# Mutating a minibinder against a lamprey variable lymphocyte receptor

The target is a variable lymphocyte receptor B cassette from the sea lamprey, Petromyzon marinus. Its binding site spans a row of strands and their neighboring loops, with exposed aromatic side chains among charged and polar ones.

Target sequence: SCSVFYGFQRTNCEAKGLSSVPSEIPDNTQWLNLNSNRMESLPEGVFDRVVPHSLALYDNQLSALPAGVFDRLINLKELYFSNNQLTSLPAGCFDKLTKLMTLHLSSKQLTDLPEGGFDRLVNLQHLGLCCMKLTELPSGAFDKLTRLKQLGLDQN

Starting binder, 93 residues: MLKNLSEEELKKLLKKLGKTMSRDEIREYLEKNGYQVDIDVIYLDELSSGKRRYLVQVFVRNLNTGELFQVGDYINAKNKKEAHKEFMRSVFQ

Predicted structure:
Amino acid sequence: SCSVFYGFQRTNCEAKGLSSVPSEIPDNTQWLNLNSNRMESLPEGVFDRVVPHSLALYDNQLSALPAGVFDRLINLKELYFSNNQLTSLPAGCFDKLTKLMTLHLSSKQLTDLPEGGFDRLVNLQHLGLCCMKLTELPSGAFDKLTRLKQLGLDQN
Amino acid sequence: MLKNLSEEELKKLLKKLGKTMSRDEIREYLEKNGYQVDIDVIYLDELSSGKRRYLVQVFVRNLNTGELFQVGDYINAKNKKEAHKEFMRSVFQ
């Protein structure tokens, strides 16, 4: 089962063999680590109750994201979901994440990025897009990212 | 006993433990000695050198006093094990 780190409001579910997000994550969780599990999908509304500042879903088997899955995470600062099986991203999936500072979403199955998909991420400092099979980038894909310090496009 | 170590003393201990212990071993050791510990090693990028970029973060709570300590940094390394060792060596020095 997941461990809870009281005082920093961390819930650590890393490497627990999970096929789904546990229902018993404390409501006040601010750091949610679901890395290195076996999740293939996320239910609609999975992050409606728990709205952390940091969310890690790296090294799962996610093939798709529900529309609006991140929409309630308006205070999210860090989102890590690299090394999944995503083939596409829902249109506007990051549009509410205006406080996001770090985004890593590298996926070998992802060949396209949605037009304007990063336009609302005006506080983004670190963007990791390595290891994808992008054939081309949308025009002006990074034009709004005036605070960007690091852009990882290796192996594209 | 390791109760009520100062932050400086705790950093030195974490550096020492990190030389030989895994994240889970450090957590278990310190929990028996009055400290809750959580250590993240998060894969971010693969670099052109063949190394990987990781974010490593350490969270500590003194179970007797409630005092909290957090430190993190970016580490380039071949794998998670090496990232953990390098972080514990460099960030607590």
């Amino acid at each position: 089962s997941c461990s809870v780190f009281y005082g920093f409001q961390r819930t650590n579910c890393e490497a627990k063999g999970l096929s789904s997000v546990p229902s018993e994550i404390p409501d006040n969780t601010q750091w949610l680590n679901l890395n290195s599990n076996r999740m293939e999908s996320l239910p609609e509304g999975v992050f409606d109750r728990v709205v952390p500042h940091s969310l890690a879903l790296y090294d799962n088997q996610l093939s798709a994201l529900p529309a609006g899955v991140f929409d309630r995470l308006i205070n999210l600062k860090e989102l890590y979901f690299s090394n999944n099986q995503l083939t596409s991203l829902p249109a506007g999936c990051f549009d509410k994440l205006t406080k996001l500072m770090t985004l890593h979403l590298s996926s070998k199955q992802l060949t396209d990025l949605p037009e304007g998909g990063f336009d609302r991420l005006v506080n983004l400092q670190h963007l990791g897009l390595c290891c994808m099979k992008l054939t081309e980038l949308p025009s002006g894909a990074f034009d709004k990212l005036t605070r960007l310090k690091q852009l990882g496009l290796d192996q594209n | 006993m390791l109760k009520n170590l100062s932050e400086e003393e705790l950093k030195k201990l974490l550096k020492k433990l990190g030389k030989t212990m895994s994240r889970d071993e450090i957590r278990e050791y310190l929990e028996k000695n009055g400290y809750q510990v959580d250590i993240d090693v998060i894969y971010l990028d693969e670099l052109s050198s063949g190394k990987r970029r990781y974010l490593v973060q350490v969270f500590v709570r003194n179970l007797n006093t409630g005092e909290l300590f957090q430190v993190g940094d970016y580490i380039n390394a071949k794998n998670k094990k090496e990232a953990h060792k390098e972080f514990m060596r460099s960030v607590f020095q």

All structures and binding outcomes here are computed, not measured. Mutations are always in the binder, and each design is built on the best design so far and compared with it.

## D45I + Y74T

D45, in the binder's first strand, hydrogen bonds to target H104, while Y74, in the third, grazes target T102 and H126. The pair is predicted to diminish binding. I45 rests against target C130, and T74 has no steady partner. Losing the hydrogen bond may cost more than the nonpolar contact returns, though either mutation could be responsible.

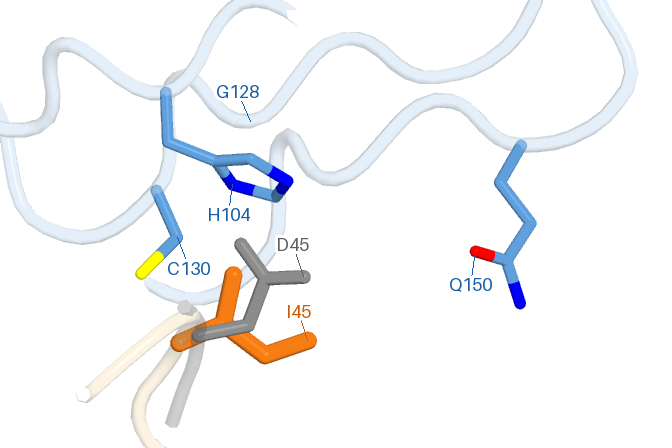
D45I beside target H104 and C130, with the old side chain gray, the new one orange and target residues blue. These views use one predicted model apiece and draw its polar contacts as dashes; the text follows the consensus of the predictions, so the two can differ.

## Q36Y + E46F

Both positions are in the first strand. Q36 hydrogen bonds to the backbone of target V4 and lies against F5; E46 brushes target C130, C131, D154 and Q155. By the model, this design is far less likely to bind. It has no reliable placement on the target, so contacts cannot explain the result.

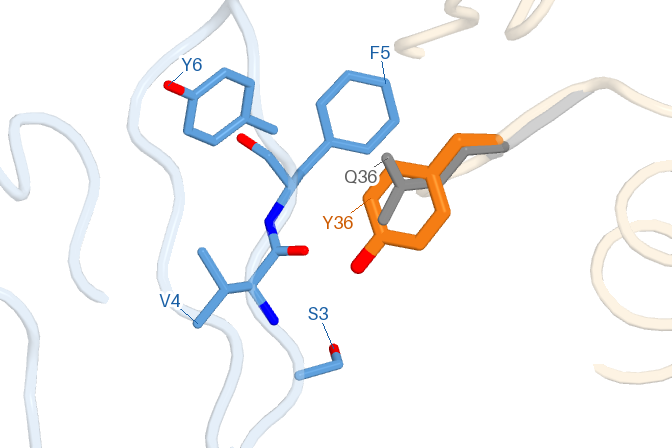
Q36Y laid onto the earlier design's pose, near target V4, F5 and Y6.

## D38S + L44F

In the same strand, D38 touches target F5, forms a salt bridge with R10 and hydrogen bonds to N12. L44 sits against target Y80 and H104. These mutations are expected to hurt badly, and the model cannot settle on a complex. Serine gives up the charge and phenylalanine might crowd its neighbors, but their effects cannot be separated.

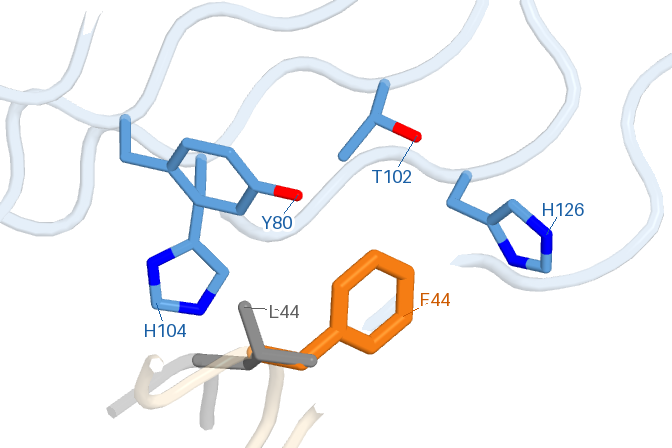
L44F with target Y80, T102, H104 and H126.

## Q36E + S48K

Q36 contacts target V4 and F5, and the backbone of loop residue S48 hydrogen bonds to target D154. Together the mutations are predicted to impair binding. E36 keeps only the F5 contact, and K48 just skims target Q155. The lost hydrogen bonds are a plausible cause.

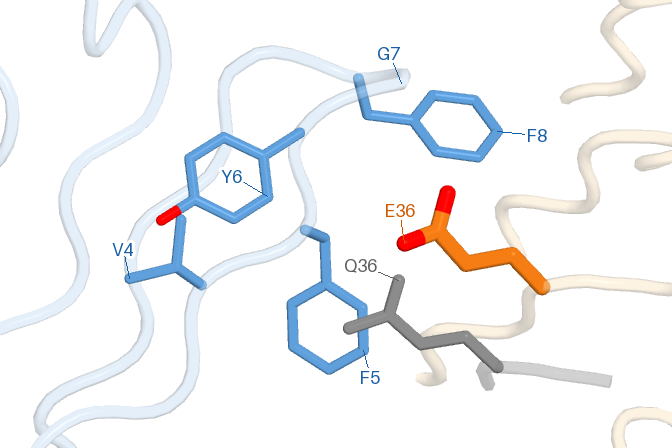
Q36E beside target V4 through F8.

## S48N + K80Q

S48 has its backbone bond to target D154. K80, in the third helix, makes a salt bridge with target E14 and leans on Y58. This combination is predicted to boost binding and becomes the best design so far. N48 keeps the backbone bond, nestles against D154 and adds a hydrogen bond to the backbone of target Q155. Q80 hardly reaches its old partners, so the gain may come from asparagine, though neither mutation is tested alone.

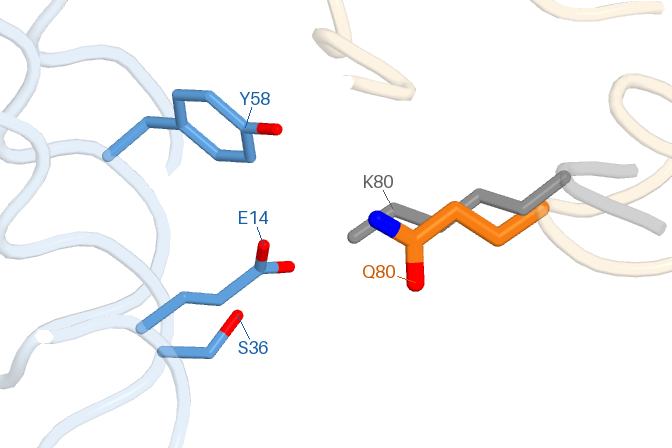
K80Q near target E14 and Y58.

## R23Q + R61W

R23, in the second helix, forms a salt bridge with target E14, and R61, in the second strand, touches target F5. Binding is predicted to diminish sharply. Q23 has no lasting contact, while W61 meets target F5 and R10. Binder Q36 also loses its bond to V4. The missing salt bridge and the bulky ring are both suspects.

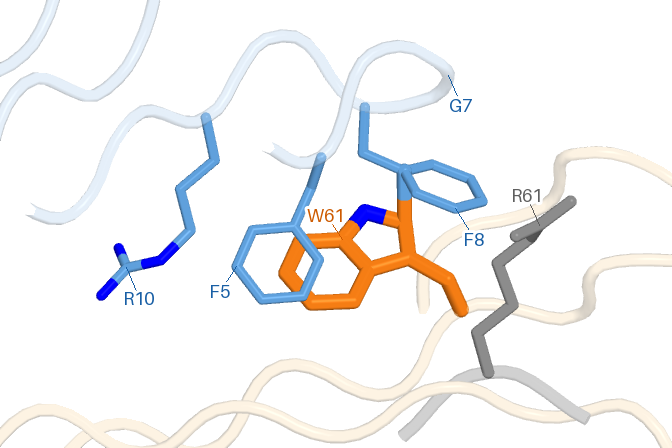
R61W among target F5, G7, F8 and R10.

## F59L

F59, in the second strand, lies against target F5, F8 and R10. Leucine here is predicted to impair binding severely. L59 keeps F5 and R10 but loses F8, suggesting that the smaller side chain covers this aromatic patch less well than a flat ring does.

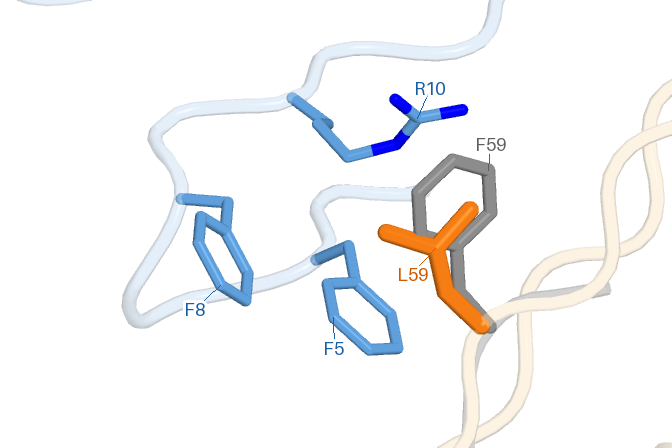
F59L with target F5, F8 and R10.

## Q36E + D45S

Q36 contacts target V4 and F5, and D45 now rests against target C130. The model finds this design much less likely to bind. With no trustworthy arrangement of the two chains, there are no new contacts to interpret.

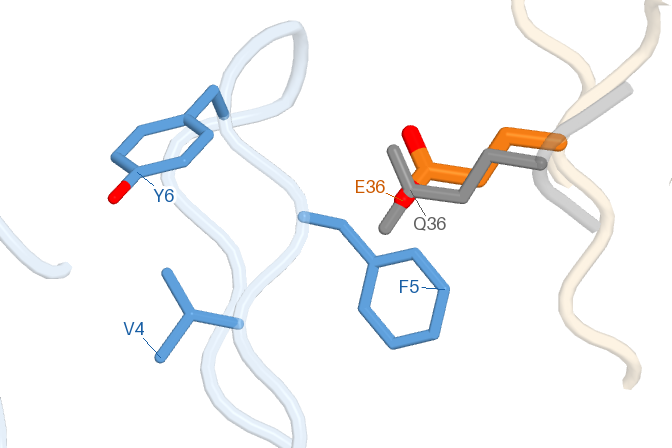
Q36E near target V4, F5 and Y6.

## Q36E + Q57R

Q36 still meets target V4 and F5, while Q57, in the second strand, has no steady partner. The pair is expected to help, and both mutations carry forward alongside N48 and Q80. R57 lies against target W31 and forms a salt bridge with E78, while E36 keeps F5 but loses the V4 bond. Arginine is the likelier contributor, since it can both cover a ring and pair with an acid.

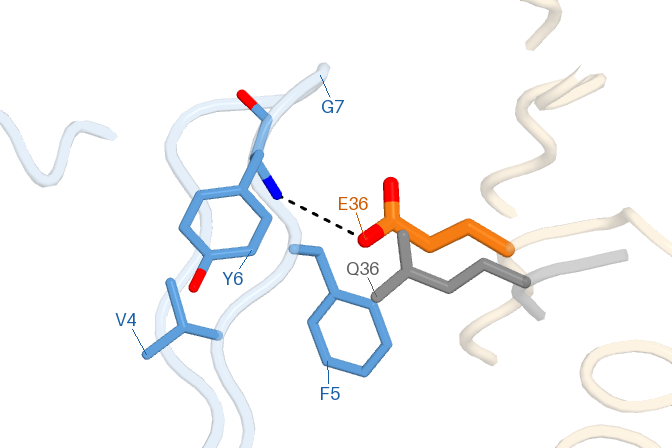
Q36E alongside target V4 through G7.

## Y43F + N48K

First-strand Y43 touches target Y58, S82 and N83, and N48 holds target D154. This design is less likely to bind, by the model. F43 retains only N83, while K48 keeps the D154 contacts without forming a salt bridge. Both designs with K48 fare worse, although each includes another mutation.

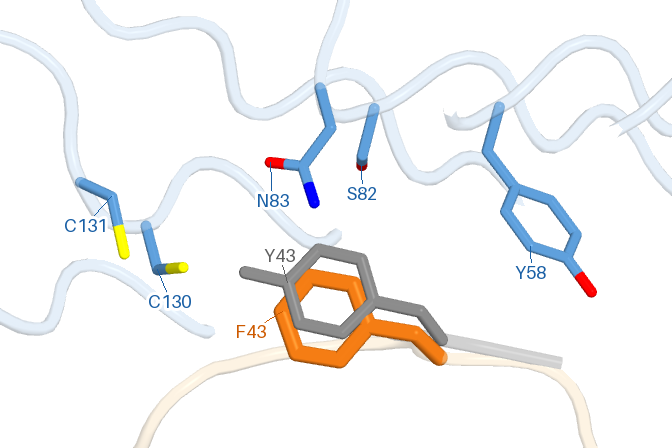
Y43F beside target Y58, S82 and N83.

## V37I + R57Q

V37, in the first strand, grazes target F5, and R57 engages target W31 and E78. The mutations are predicted to diminish binding greatly. I37 remains marginal, while Q57 loses the salt bridge and scarcely reaches W31. That supports a major role for arginine, though an effect of V37I is not excluded.

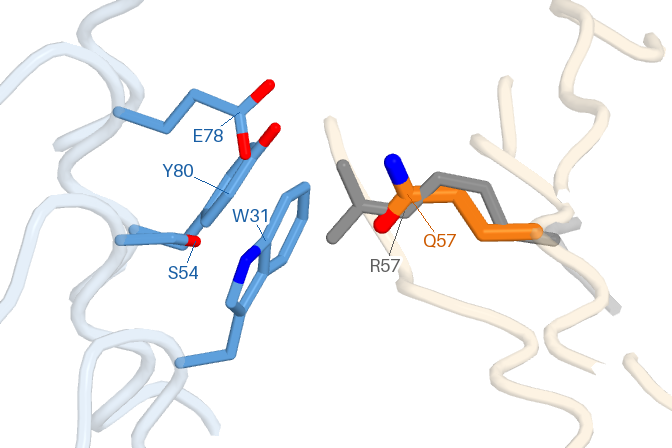
R57Q with target W31, E78 and Y80.

## F59L with E36 and R57 present

F59 now sits against target F8, R10 and W31. The mutation is expected to hurt. L59 keeps F8 and W31 but loses R10, and binder D38 loses its contacts with target F5 and N12. The missing contacts differ from before, but leucine again appears too small for the patch.

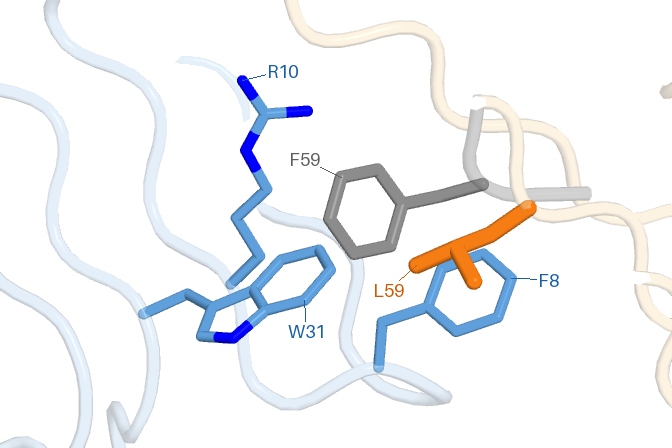
F59L among target F8, R10 and W31.

## I42M + R61Y

First-strand I42 rests on target Y58 and Y80, and R61 touches target G7 and F8. The model makes binding far less likely. M42 keeps only Y80, Y61 shifts to target Y6, and the salt bridge from binder R23 to target E14 disappears. Either mutation could be disturbing the fit.

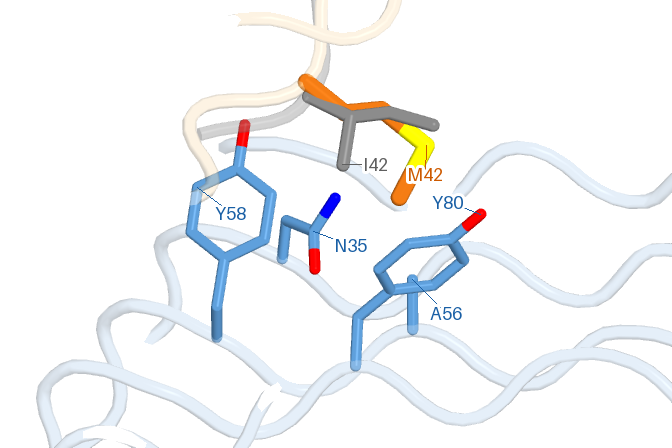
I42M near target Y58 and Y80.

## L68K

L68, in the third strand, touches target F8. Lysine is predicted to improve binding, giving a new best design so far. K68 keeps F8 and adds a hydrogen bond to the backbone of target G7, while binder Q70 gains contact with target W31. Lysine probably suits this loop because its carbon chain can lie along the ring while its amine reaches a carbonyl.

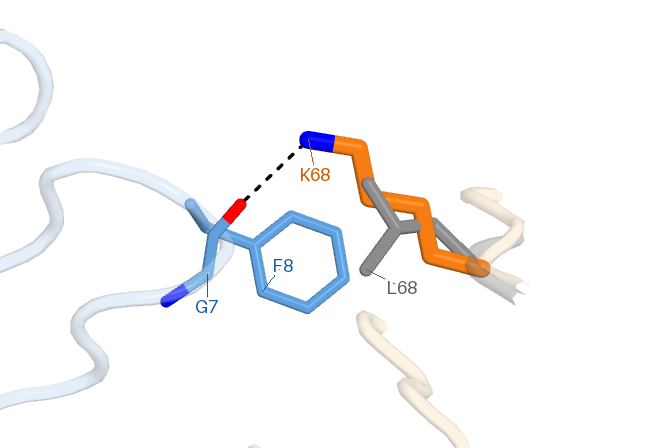
L68K beside target G7 and F8.

## Y43F

Y43 lies against target Y58 and S82. Removing its hydroxyl is predicted to leave binding about the same, and tyrosine stays. F43 keeps both contacts and adds target N83, so the ring seems sufficient. This points toward N48K as the trouble in the earlier pair, although the background differs.

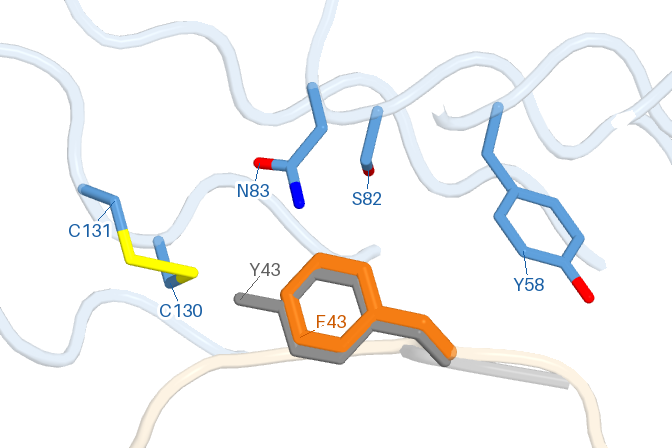
Y43F with target Y58, S82 and N83.

## D38A

D38 touches target F5 and makes its salt bridge to R10 and hydrogen bond to N12. Alanine is expected to hurt considerably. A38 touches F5 and R10 but can form neither polar interaction, which likely explains the drop and fits the earlier result with serine.

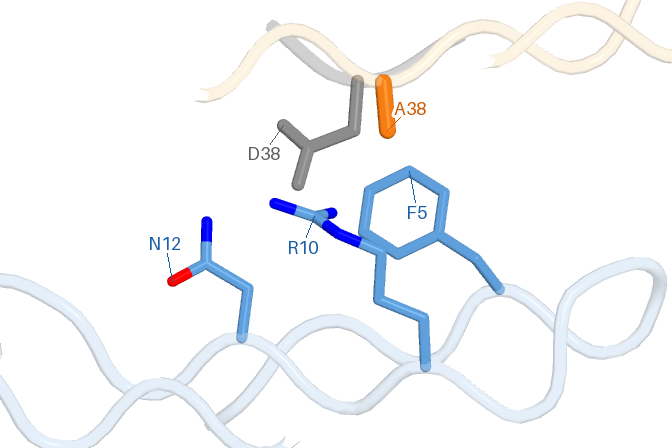
D38A near target F5, R10 and N12.

## The overall best design

The best design carries Q36E + S48N + Q57R + L68K + K80Q. It is far more likely to bind than the start, by the model, and its predicted interface is confident.

Final sequence: MLKNLSEEELKKLLKKLGKTMSRDEIREYLEKNGYEVDIDVIYLDELNSGKRRYLVRVFVRNLNTGEKFQVGDYINAKNQKEAHKEFMRSVFQ

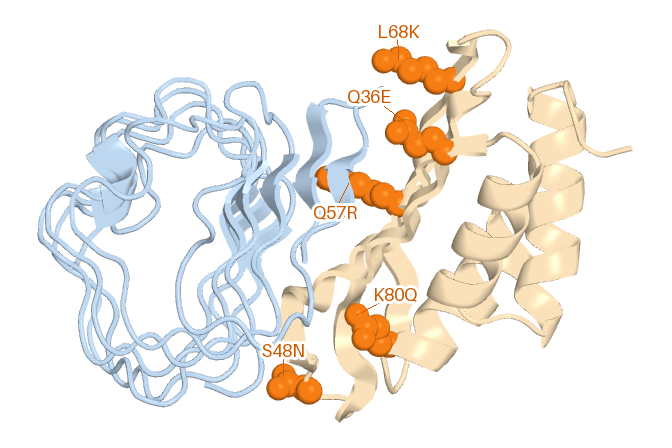
The final complex, with the target pale blue, the binder pale orange and the side chains that differ from the start as orange spheres.

## What this target wants

The predictions favor a binder whose first strand runs across the site, with D38 and D40 pairing with target R10, and I42, Y43 and L44 covering target Y58, Y80 and H104. Single mutations give the clearest guidance: an acid at binder position 38, an aromatic ring at 59 against target F8, R10 and W31, and lysine at 68 to reach the G7 backbone. Position 43 accepts tyrosine or phenylalanine.

Paired mutations suggest, less firmly, arginine at binder position 57 for target W31 and E78, and asparagine at 48 for target D154 and Q155. They also favor keeping binder R23 opposite target E14 and binder D45 beside target H104.

The predictions argue against removing the charge at 38 or shrinking 59 to leucine. Lysine at 48 and aromatic replacements at 36, 44, 46 or 61 also look risky, though each appears only alongside another mutation.